Target, a nucleoside deaminase from Bacillaceae: MAERTEIMNELERDRYFLQIAMEEGARAEEADTVPIGAVLVDSKGEVFACGRNHVHSEMDATAHAEIDVIRKAREAMIKSSDERQFTLYTPVEPCVMCSGAIYLANIKRVVWALDDDNFGGFRELKQHPRYEARLKKISTTSMPFEDMANFQRDRMIRWDLRRGKQNHWPEVAMQ

Starting minibinder, 65 residues: MKEERVRELAREFLRENPDGGFGDFLIFLRKHREAGDPTVEPAYIQENPEEVFELFFQAREELAQ

A model of the two together, with the target as the first chain:
């Protein structure tokens, strides 16, 4: 029997793809916009599309990383198949706008590095009586890695301070 | 797939896409494979993800100098 080659388990895959989404956030930060990225991964474990925030680089209030990746994925977000069971990875919990876009898109799982108690919408909508039935069909993994949550928190604080805002990011509290 | 081939493709990608990220590079590699490039091996990328990541960033640092 041939020895099994090393493969990533689900936790290792989640860290790997979150790291890619974090790197997209670094590209956004270099472009002087909100340091948030997004990565869409298909059921074969391949990166299908990448996105990043363009709010300040394109002066578009809706140009969030999640929106960018959904637009780039086009018909794949409408037409499902066994190969198109997508997971979305992003550094920060999607806001209400992006959570709505995700629920309309062909996305079956969402993973984020840092909860957003101020502007995050996914956890709130997932438990809301009106929307929970729809959003509960989308599995979620929130803050799977303390080091990544802390890294993203620090980056968001730096971004907010550069814009003259006070820090609104609470200390990371792992569940 | 060899480390040198990853570096070559990373340099090619970054010359054409100077603000490109690692995820965009992985998409670029997939497109090369789909276009028939036999040197782009999915198993190598899947089994050596940290090495491919490091080689990409080494290429970016080299081109930024």
């Amino acid at each position: 029997m041939a020895e099994r080659t090393e493969i990533m388990n689900e936790l290792e895959r989640d860290r790997y793809f979150l790291q890619i989404a974090m790197e997209e956030g670094a590209r956004a930060e270099e472009a002087d916009t909100v340091p948030i990225g997004a990565v869409l991964v298909d059921s074969k474990g391949e990166v299908f599309a990448c996105g990043r925030n363009h709010v300040h680089s394109e002066m578009d209030a809706t140009a969030h990383a999640e929106i960018d990746v959904i637009r780039k994925a086009r018909e794949a977000m409408i037409k499902s198949s066994d190969e198109r069971q997508f997971t979305l990875y992003t550094p920060v919990e999607p806001c209400v706008m992006c959570s709505g876009a995700i629920y309309l898109a062909n996305i079956k799982r969402v993973v984020w590095a840092l909860d957003d108690d101020n502007f995050g919408g996914f956890r709130e909508l997932k438990q809301h009586p009106r929307y929970e039935a729809r959003l509960k069909k989308i599995s979620t993994t929130s803050m799977p890695f303390e080091d990544m949550a802390n890294f993203q928190r620090d980056r968001m604080i730096r971004w907010d301070l550069r814009r003259g805002k006070q820090n609104h990011w609470p200390e990371v509290a792992m569940q | 797939m060899k480390e040198e081939r990853v570096r070559e493709l990373a340099r090619e990608f970054l010359r054409e896409n100077p603000d490109g990220g690692f995820g965009d590079f992985l998409i670029f590699l997939r497109k090369h494979r789909e276009a028939g490039d036999p040197t782009v091996e999915p198993a190598y990328i899947q089994e050596n993800p940290e090495e491919v990541f490091e080689l990409f960033f080494q290429a970016r640092e080299e081109l930024a100098q």

The site on the target spans a helical face (Tyr16, Ile20, Glu23, Glu24, Arg27), strand residues (Phe48, Ala49, Cys50, Arg52) and nearby loop residues, including Met8, Asp42, Glu46 and Val47. All structures and binding changes here are computed predictions, not experimental observations. Each candidate carries a binder mutation and is compared with the parent, the best design so far, which it replaces only if it fares better.

## Candidate 1: G21K

As a result of G21K, predicted affinity falls sharply. The binder's loop residue Gly21 lies just within reach of the target's Glu23, Glu24, Arg27 and Arg52. Lysine might seem to suit the glutamates, but the variant has no reliable docked position. The loop may need glycine's small size or backbone freedom.

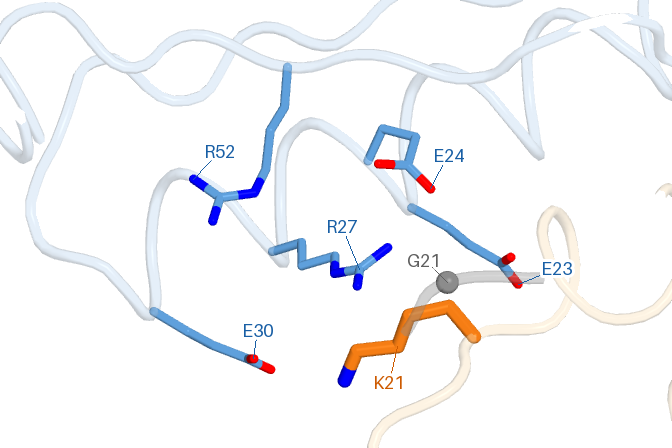
G21K near target Glu23, Glu24, Arg27 and Arg52, with the old side chain gray, the new one orange and target residues blue. In every panel, a dashed line is a polar contact in that particular model; the description keeps to bonds found in a majority of the models.

## Candidate 2: L26F

Put simply, L26F is predicted to make this binder stick far less tightly. Leu26, in binder helix 2, grazes the target's Tyr16, Ile20 and Val47. With phenylalanine, no convincing complex emerges. The surroundings are hydrophobic, but a rigid ring probably needs more room than they offer.

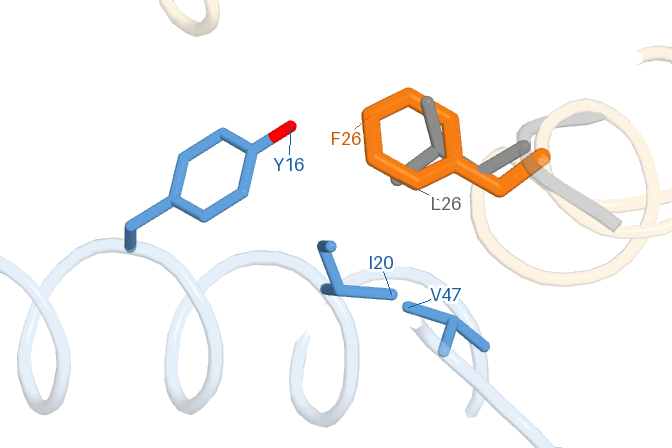
L26F with target Tyr16, Ile20 and Val47.

## Candidate 3: P42K

The modelled interaction of the P42K variant keeps roughly the parent's strength. Pro42, in binder helix 3, has no lasting target contact, whereas lysine rests against the target's Glu46 and forms a salt bridge with it. Elsewhere, binder Phe53 picks up target Glu23, but binder Phe22 loses its backbone hydrogen bond to that residue and binder Asp24 loses its salt bridge to target Arg52. Gains and losses may cancel, and the mutation is not kept.

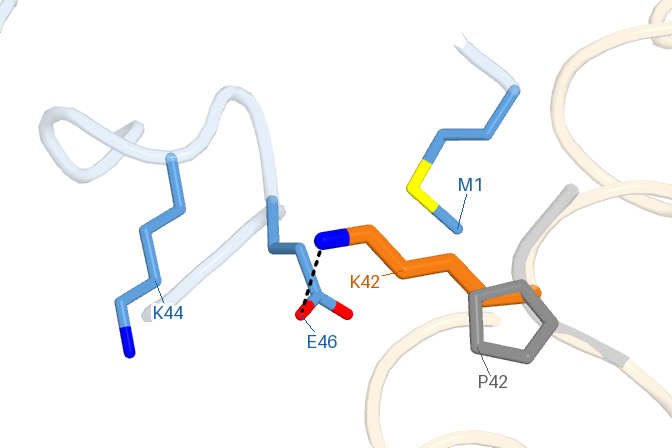
P42K with target Lys44 and Glu46.

## Candidate 4: I27V

The I27V variant probably binds the target better, by prediction. Ile27, in binder helix 2, lies against the target's Val47, Phe48 and Ala49. Valine gives up Phe48, but its neighbors gain: binder Leu26 settles against target Val47, and binder Arg30 meets target Phe48 and hydrogen-bonds to its backbone. A shorter side chain seems to let the helix seat more snugly. This candidate becomes the parent.

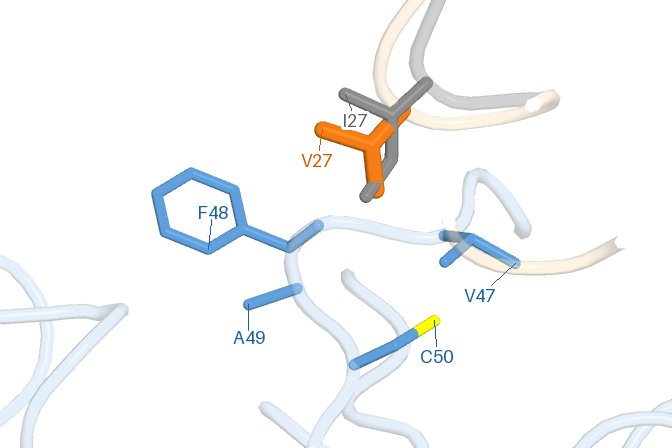
I27V with target Val47, Phe48, Ala49 and Cys50.

## Candidate 5: G23Y

The G23Y mutant looks like a big step backward in predicted binding. Gly23, in binder helix 2, skims the target's Ile20, Glu24, Val47 and Cys50. Tyrosine leaves the binder without a dependable placement. The glycine's light contacts probably reflect a close approach that has no space for a ring.

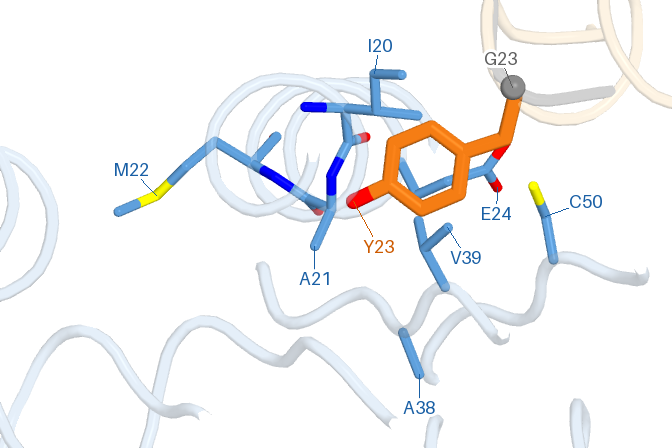
G23Y, laid onto the parent's pose, with target Ile20, Glu24, Ala38, Val39 and Cys50.

## Candidate 6: D19Y

With D19Y, computed affinity decreases. Binder loop residue 19 makes a backbone hydrogen bond to the target's Arg52 as either aspartate or tyrosine, and the variant even adds a salt bridge from binder Arg60 to target Glu30. The contacts do not explain the drop, though losing a negative charge near an arginine could contribute.

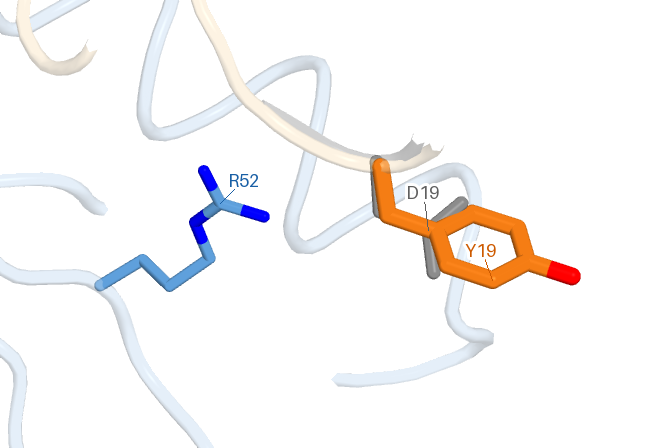
D19Y with target Arg52.

## Candidate 7: F57K

F57K is expected to leave this binder sticking about as tightly as before. Phe57, in binder helix 4, leans on the target's Glu23. Lysine makes no persistent contact despite its complementary charge, and binder Phe53 takes up contact with that glutamate instead, perhaps compensating. The parent stays.

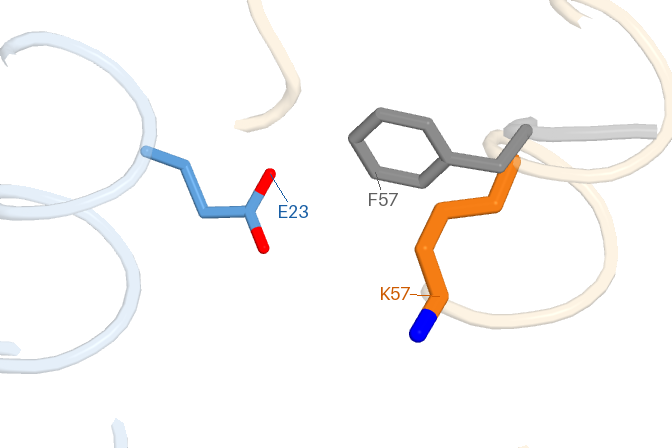
F57K with target Glu23.

## Candidate 8: F22Y

The predicted interaction of the F22Y variant matches the parent's, more or less. Phe22, in binder helix 2, sits against the target's Tyr16 and Ile20 and makes a backbone hydrogen bond to target Glu23. Tyrosine drops the Tyr16 contact but keeps the other two, which appears to be enough. Phenylalanine is retained.

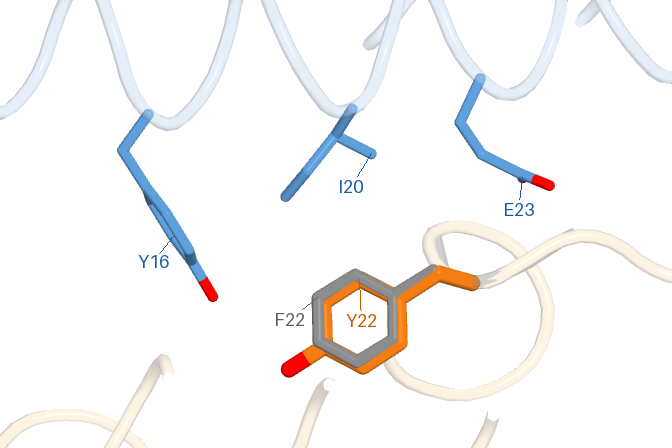
F22Y with target Tyr16, Ile20 and Glu23.

## Candidate 9: V27M

The V27M variant is predicted to bind the target worse. Methionine adds the target's Phe48 to valine's contacts with Val47 and Ala49. However, binder Leu26 loses target Val47, and binder Arg30 loses both its packing and its hydrogen bond with target Phe48. This resembles the isoleucine arrangement, suggesting that a larger residue here reaches further at its neighbors' expense.

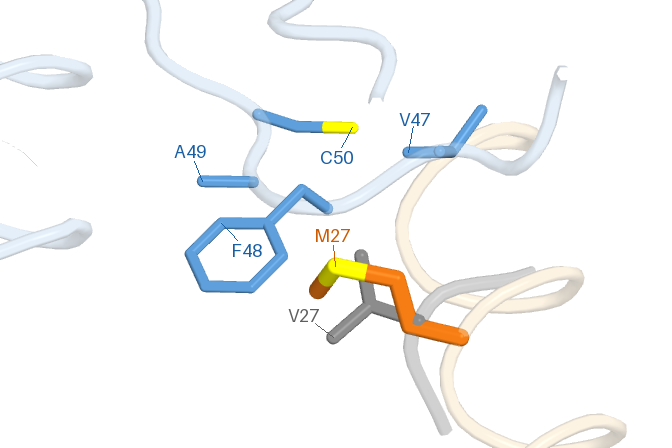
V27M with target Val47, Phe48, Ala49 and Cys50.

## Candidate 10: R30Y

Honestly, the R30Y mutant looks like a major setback for modelled binding. Arg30, in binder helix 2, hydrogen-bonds to the backbone of the target's Val47 and Phe48 and lies along Phe48. Tyrosine trades all of this for contact with target Glu46. Arginine's long reach and multiple hydrogen-bond donors likely suit this exposed backbone in a way that a single hydroxyl cannot.

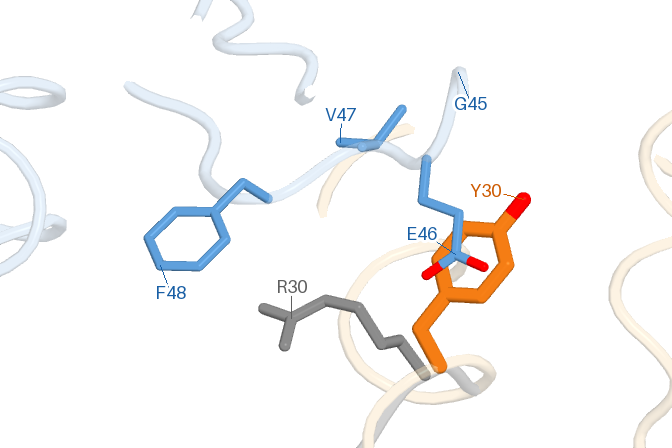
R30Y with target Gly45, Glu46, Val47 and Phe48.

## Candidate 11: D24K

As a result of D24K, expected affinity drops steeply. Asp24, in binder helix 2, forms a salt bridge with the target's Arg52 while sitting near the like-charged target Glu24. Reversing the charge could relieve that repulsion, yet the variant cannot be placed with confidence. Facing the arginine with another positive charge plausibly costs much more than is gained.

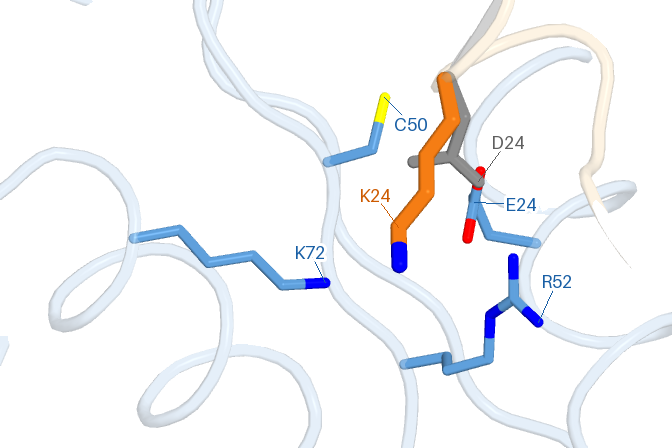
D24K, laid onto the parent's pose, with target Glu24, Cys50, Arg52 and Lys72.

## Candidate 12: P42K

Put simply, P42K on the parent carrying I27V makes the binder stick more tightly in the prediction. Proline only brushes the target's Glu46, while lysine again lies against it and forms a salt bridge. Binder Arg30 also gains salt bridges to target Asp42 and Glu46, although it loses its hydrogen bond to the target's Phe48 backbone and binder Val27 loses target Val47.

The binder's Phe22 and Asp24 keep the bonds they lost in candidate 3, which may be why the same mutation helps here. This candidate, I27V+P42K, becomes the parent.

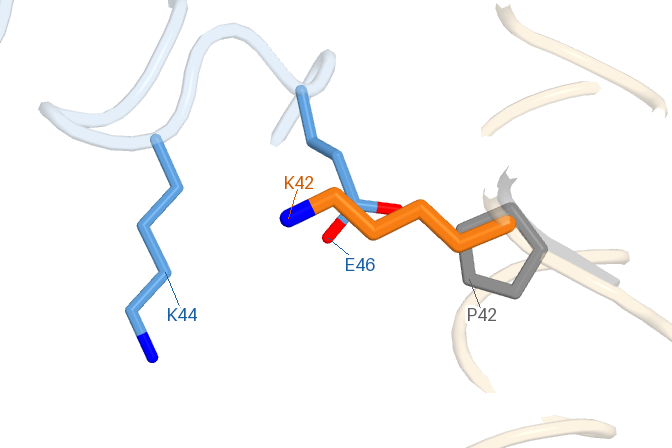
P42K with target Lys44 and Glu46.

## Candidate 13: F53M

The computed interaction of the F53M variant is about as strong as the parent's. Phe53, in binder helix 4, has no stable target contact in this parent, while flexible methionine reaches the target's Tyr16 and Gln19. The added packing brings no evident benefit, and the mutation is not adopted.

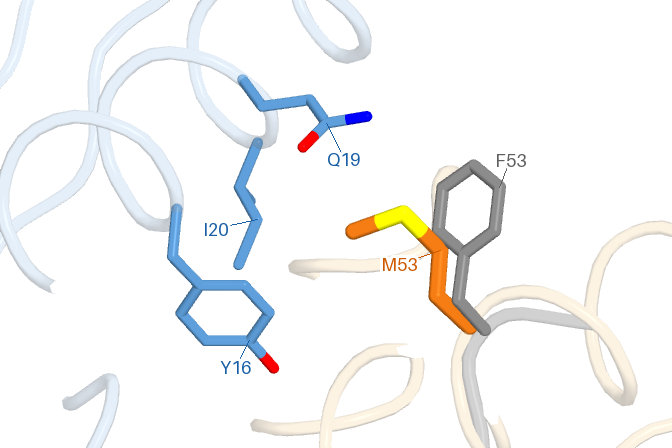
F53M with target Tyr16, Gln19 and Ile20.

## Candidate 14: R33N

The R33N variant probably binds worse, going by the prediction. Arg33, in binder helix 2, forms a salt bridge with the target's Glu46. Asparagine is shorter and neutral, and holds no target contact. Binder Val27 regains target Val47, but that apparently does not make up for the lost charge pair.

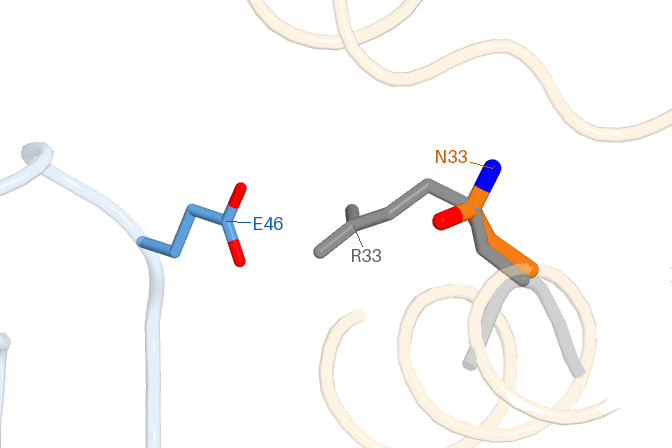
R33N with target Glu46.

## Candidate 15: E50Q

For predicted binding, the E50Q mutant looks like a wash. Glu50, in binder helix 4, only grazes the target's Arg4, and glutamine has no regular partner. Binder Phe53 gains contact with target Gln19. The negative charge seems too loosely engaged to matter, and the parent is unchanged.

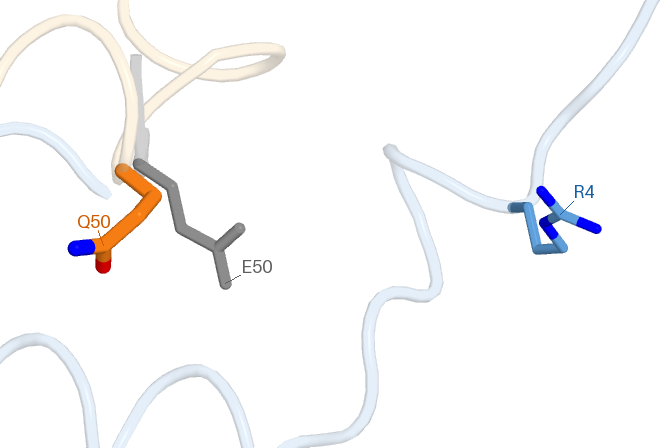
E50Q with target Arg4.

## Candidate 16: E51R

With E51R, modelled affinity holds. Neither glutamate nor arginine at this position in binder helix 4 keeps in contact with the target, which likely explains why even a charge reversal is tolerated. Glutamate stays.

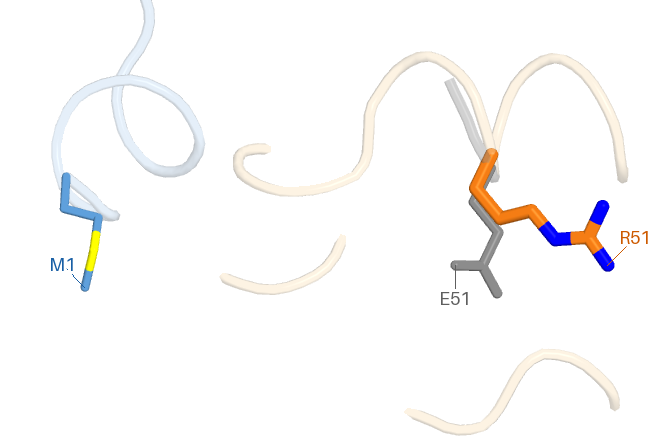
E51R with target Met1.

## Candidate 17: D19Y

D19Y, now on the I27V+P42K parent, is predicted to make the binder stick less tightly. The backbone hydrogen bond to the target's Arg52 again survives, and no other contact changes. A loss on both parents suggests that the aspartate side chain contributes something, perhaps electrostatic attraction or support for the loop's shape.

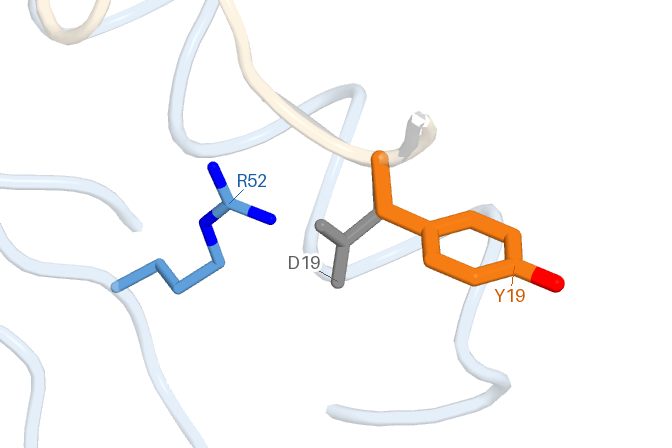
D19Y with target Arg52.

## Candidate 18: P49M

The predicted interaction of the P49M variant loses strength against the parent. Pro49, in binder helix 4, nestles against the target's Met8 and Tyr16, and methionine keeps only Tyr16. Proline's compact ring may fit this patch better, and its rigidity may also help position the helix.

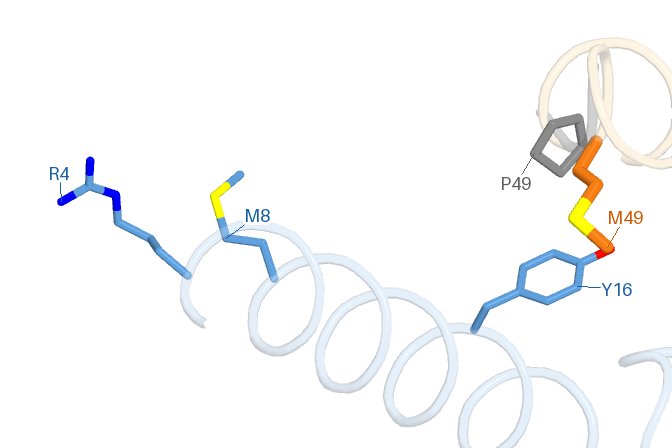
P49M with target Arg4, Met8 and Tyr16.

## Candidate 19: F22R

The F22R variant is expected to bind the target worse. Arginine keeps the target's Ile20 and lies against Glu23, replacing the backbone hydrogen bond with a salt bridge, but loses Tyr16. Binder Asp19 shifts its backbone hydrogen bond from target Arg52 to Arg27, and binder Val27 regains target Val47. Binder Phe57 and Arg60 lose their packing against target Glu23 and Arg27, respectively. Since tyrosine gives up target Tyr16 without penalty, the missing ring and this wider rearrangement are likelier causes.

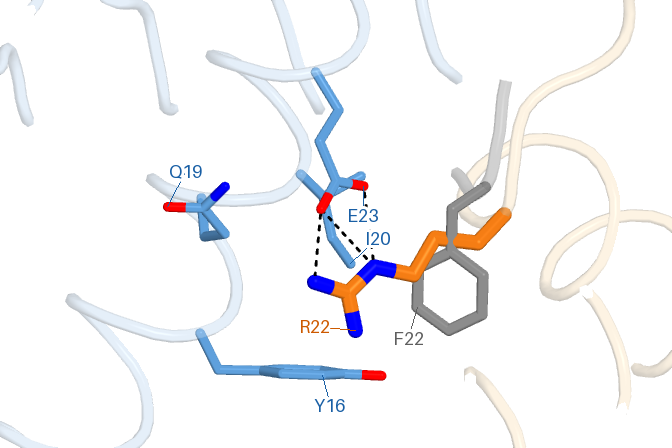
F22R with target Tyr16, Gln19, Ile20 and Glu23.

## The resulting design

The best design is candidate 12, I27V+P42K. It has a confidently modelled interface and is predicted to bind better than the starting binder.

Final sequence: MKEERVRELAREFLRENPDGGFGDFLVFLRKHREAGDPTVEKAYIQENPEEVFELFFQAREELAQ

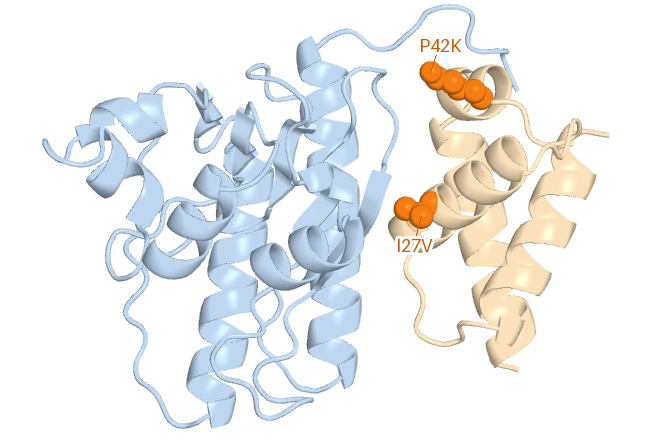
The whole final complex, with the target pale blue, the binder pale orange and the side chains changed by I27V+P42K as orange spheres.

## What this target wants

The predictions favor a close fit around binder helix 2: glycine at 21 and 23, leucine at 26 beside target Val47, and valine at 27 against target Ala49. Binder position 22 suits an aromatic ring against target Ile20, and position 49 suits proline against target Met8 and Tyr16.

They also favor matched charges on either side. Binder Asp19 and Asp24 sit by the target's Arg52, while binder Arg30, Arg33 and, alongside Val27, Lys42 engage the target's Glu46. Binder Arg30 also reaches target Asp42 and the Val47 backbone. Binder Arg60 pairs with target Glu23, but its contribution is untested. Binder positions 50, 51, 53 and 57 tolerate the substitutions tried.

The changes to avoid, according to the predictions, are extra bulk at binder positions 21, 23, 26 and 27, positive charge at 22 or 24, and loss of Asp19, Arg30, Arg33 or Pro49. A new contact is best judged together with what its neighbors gain or lose.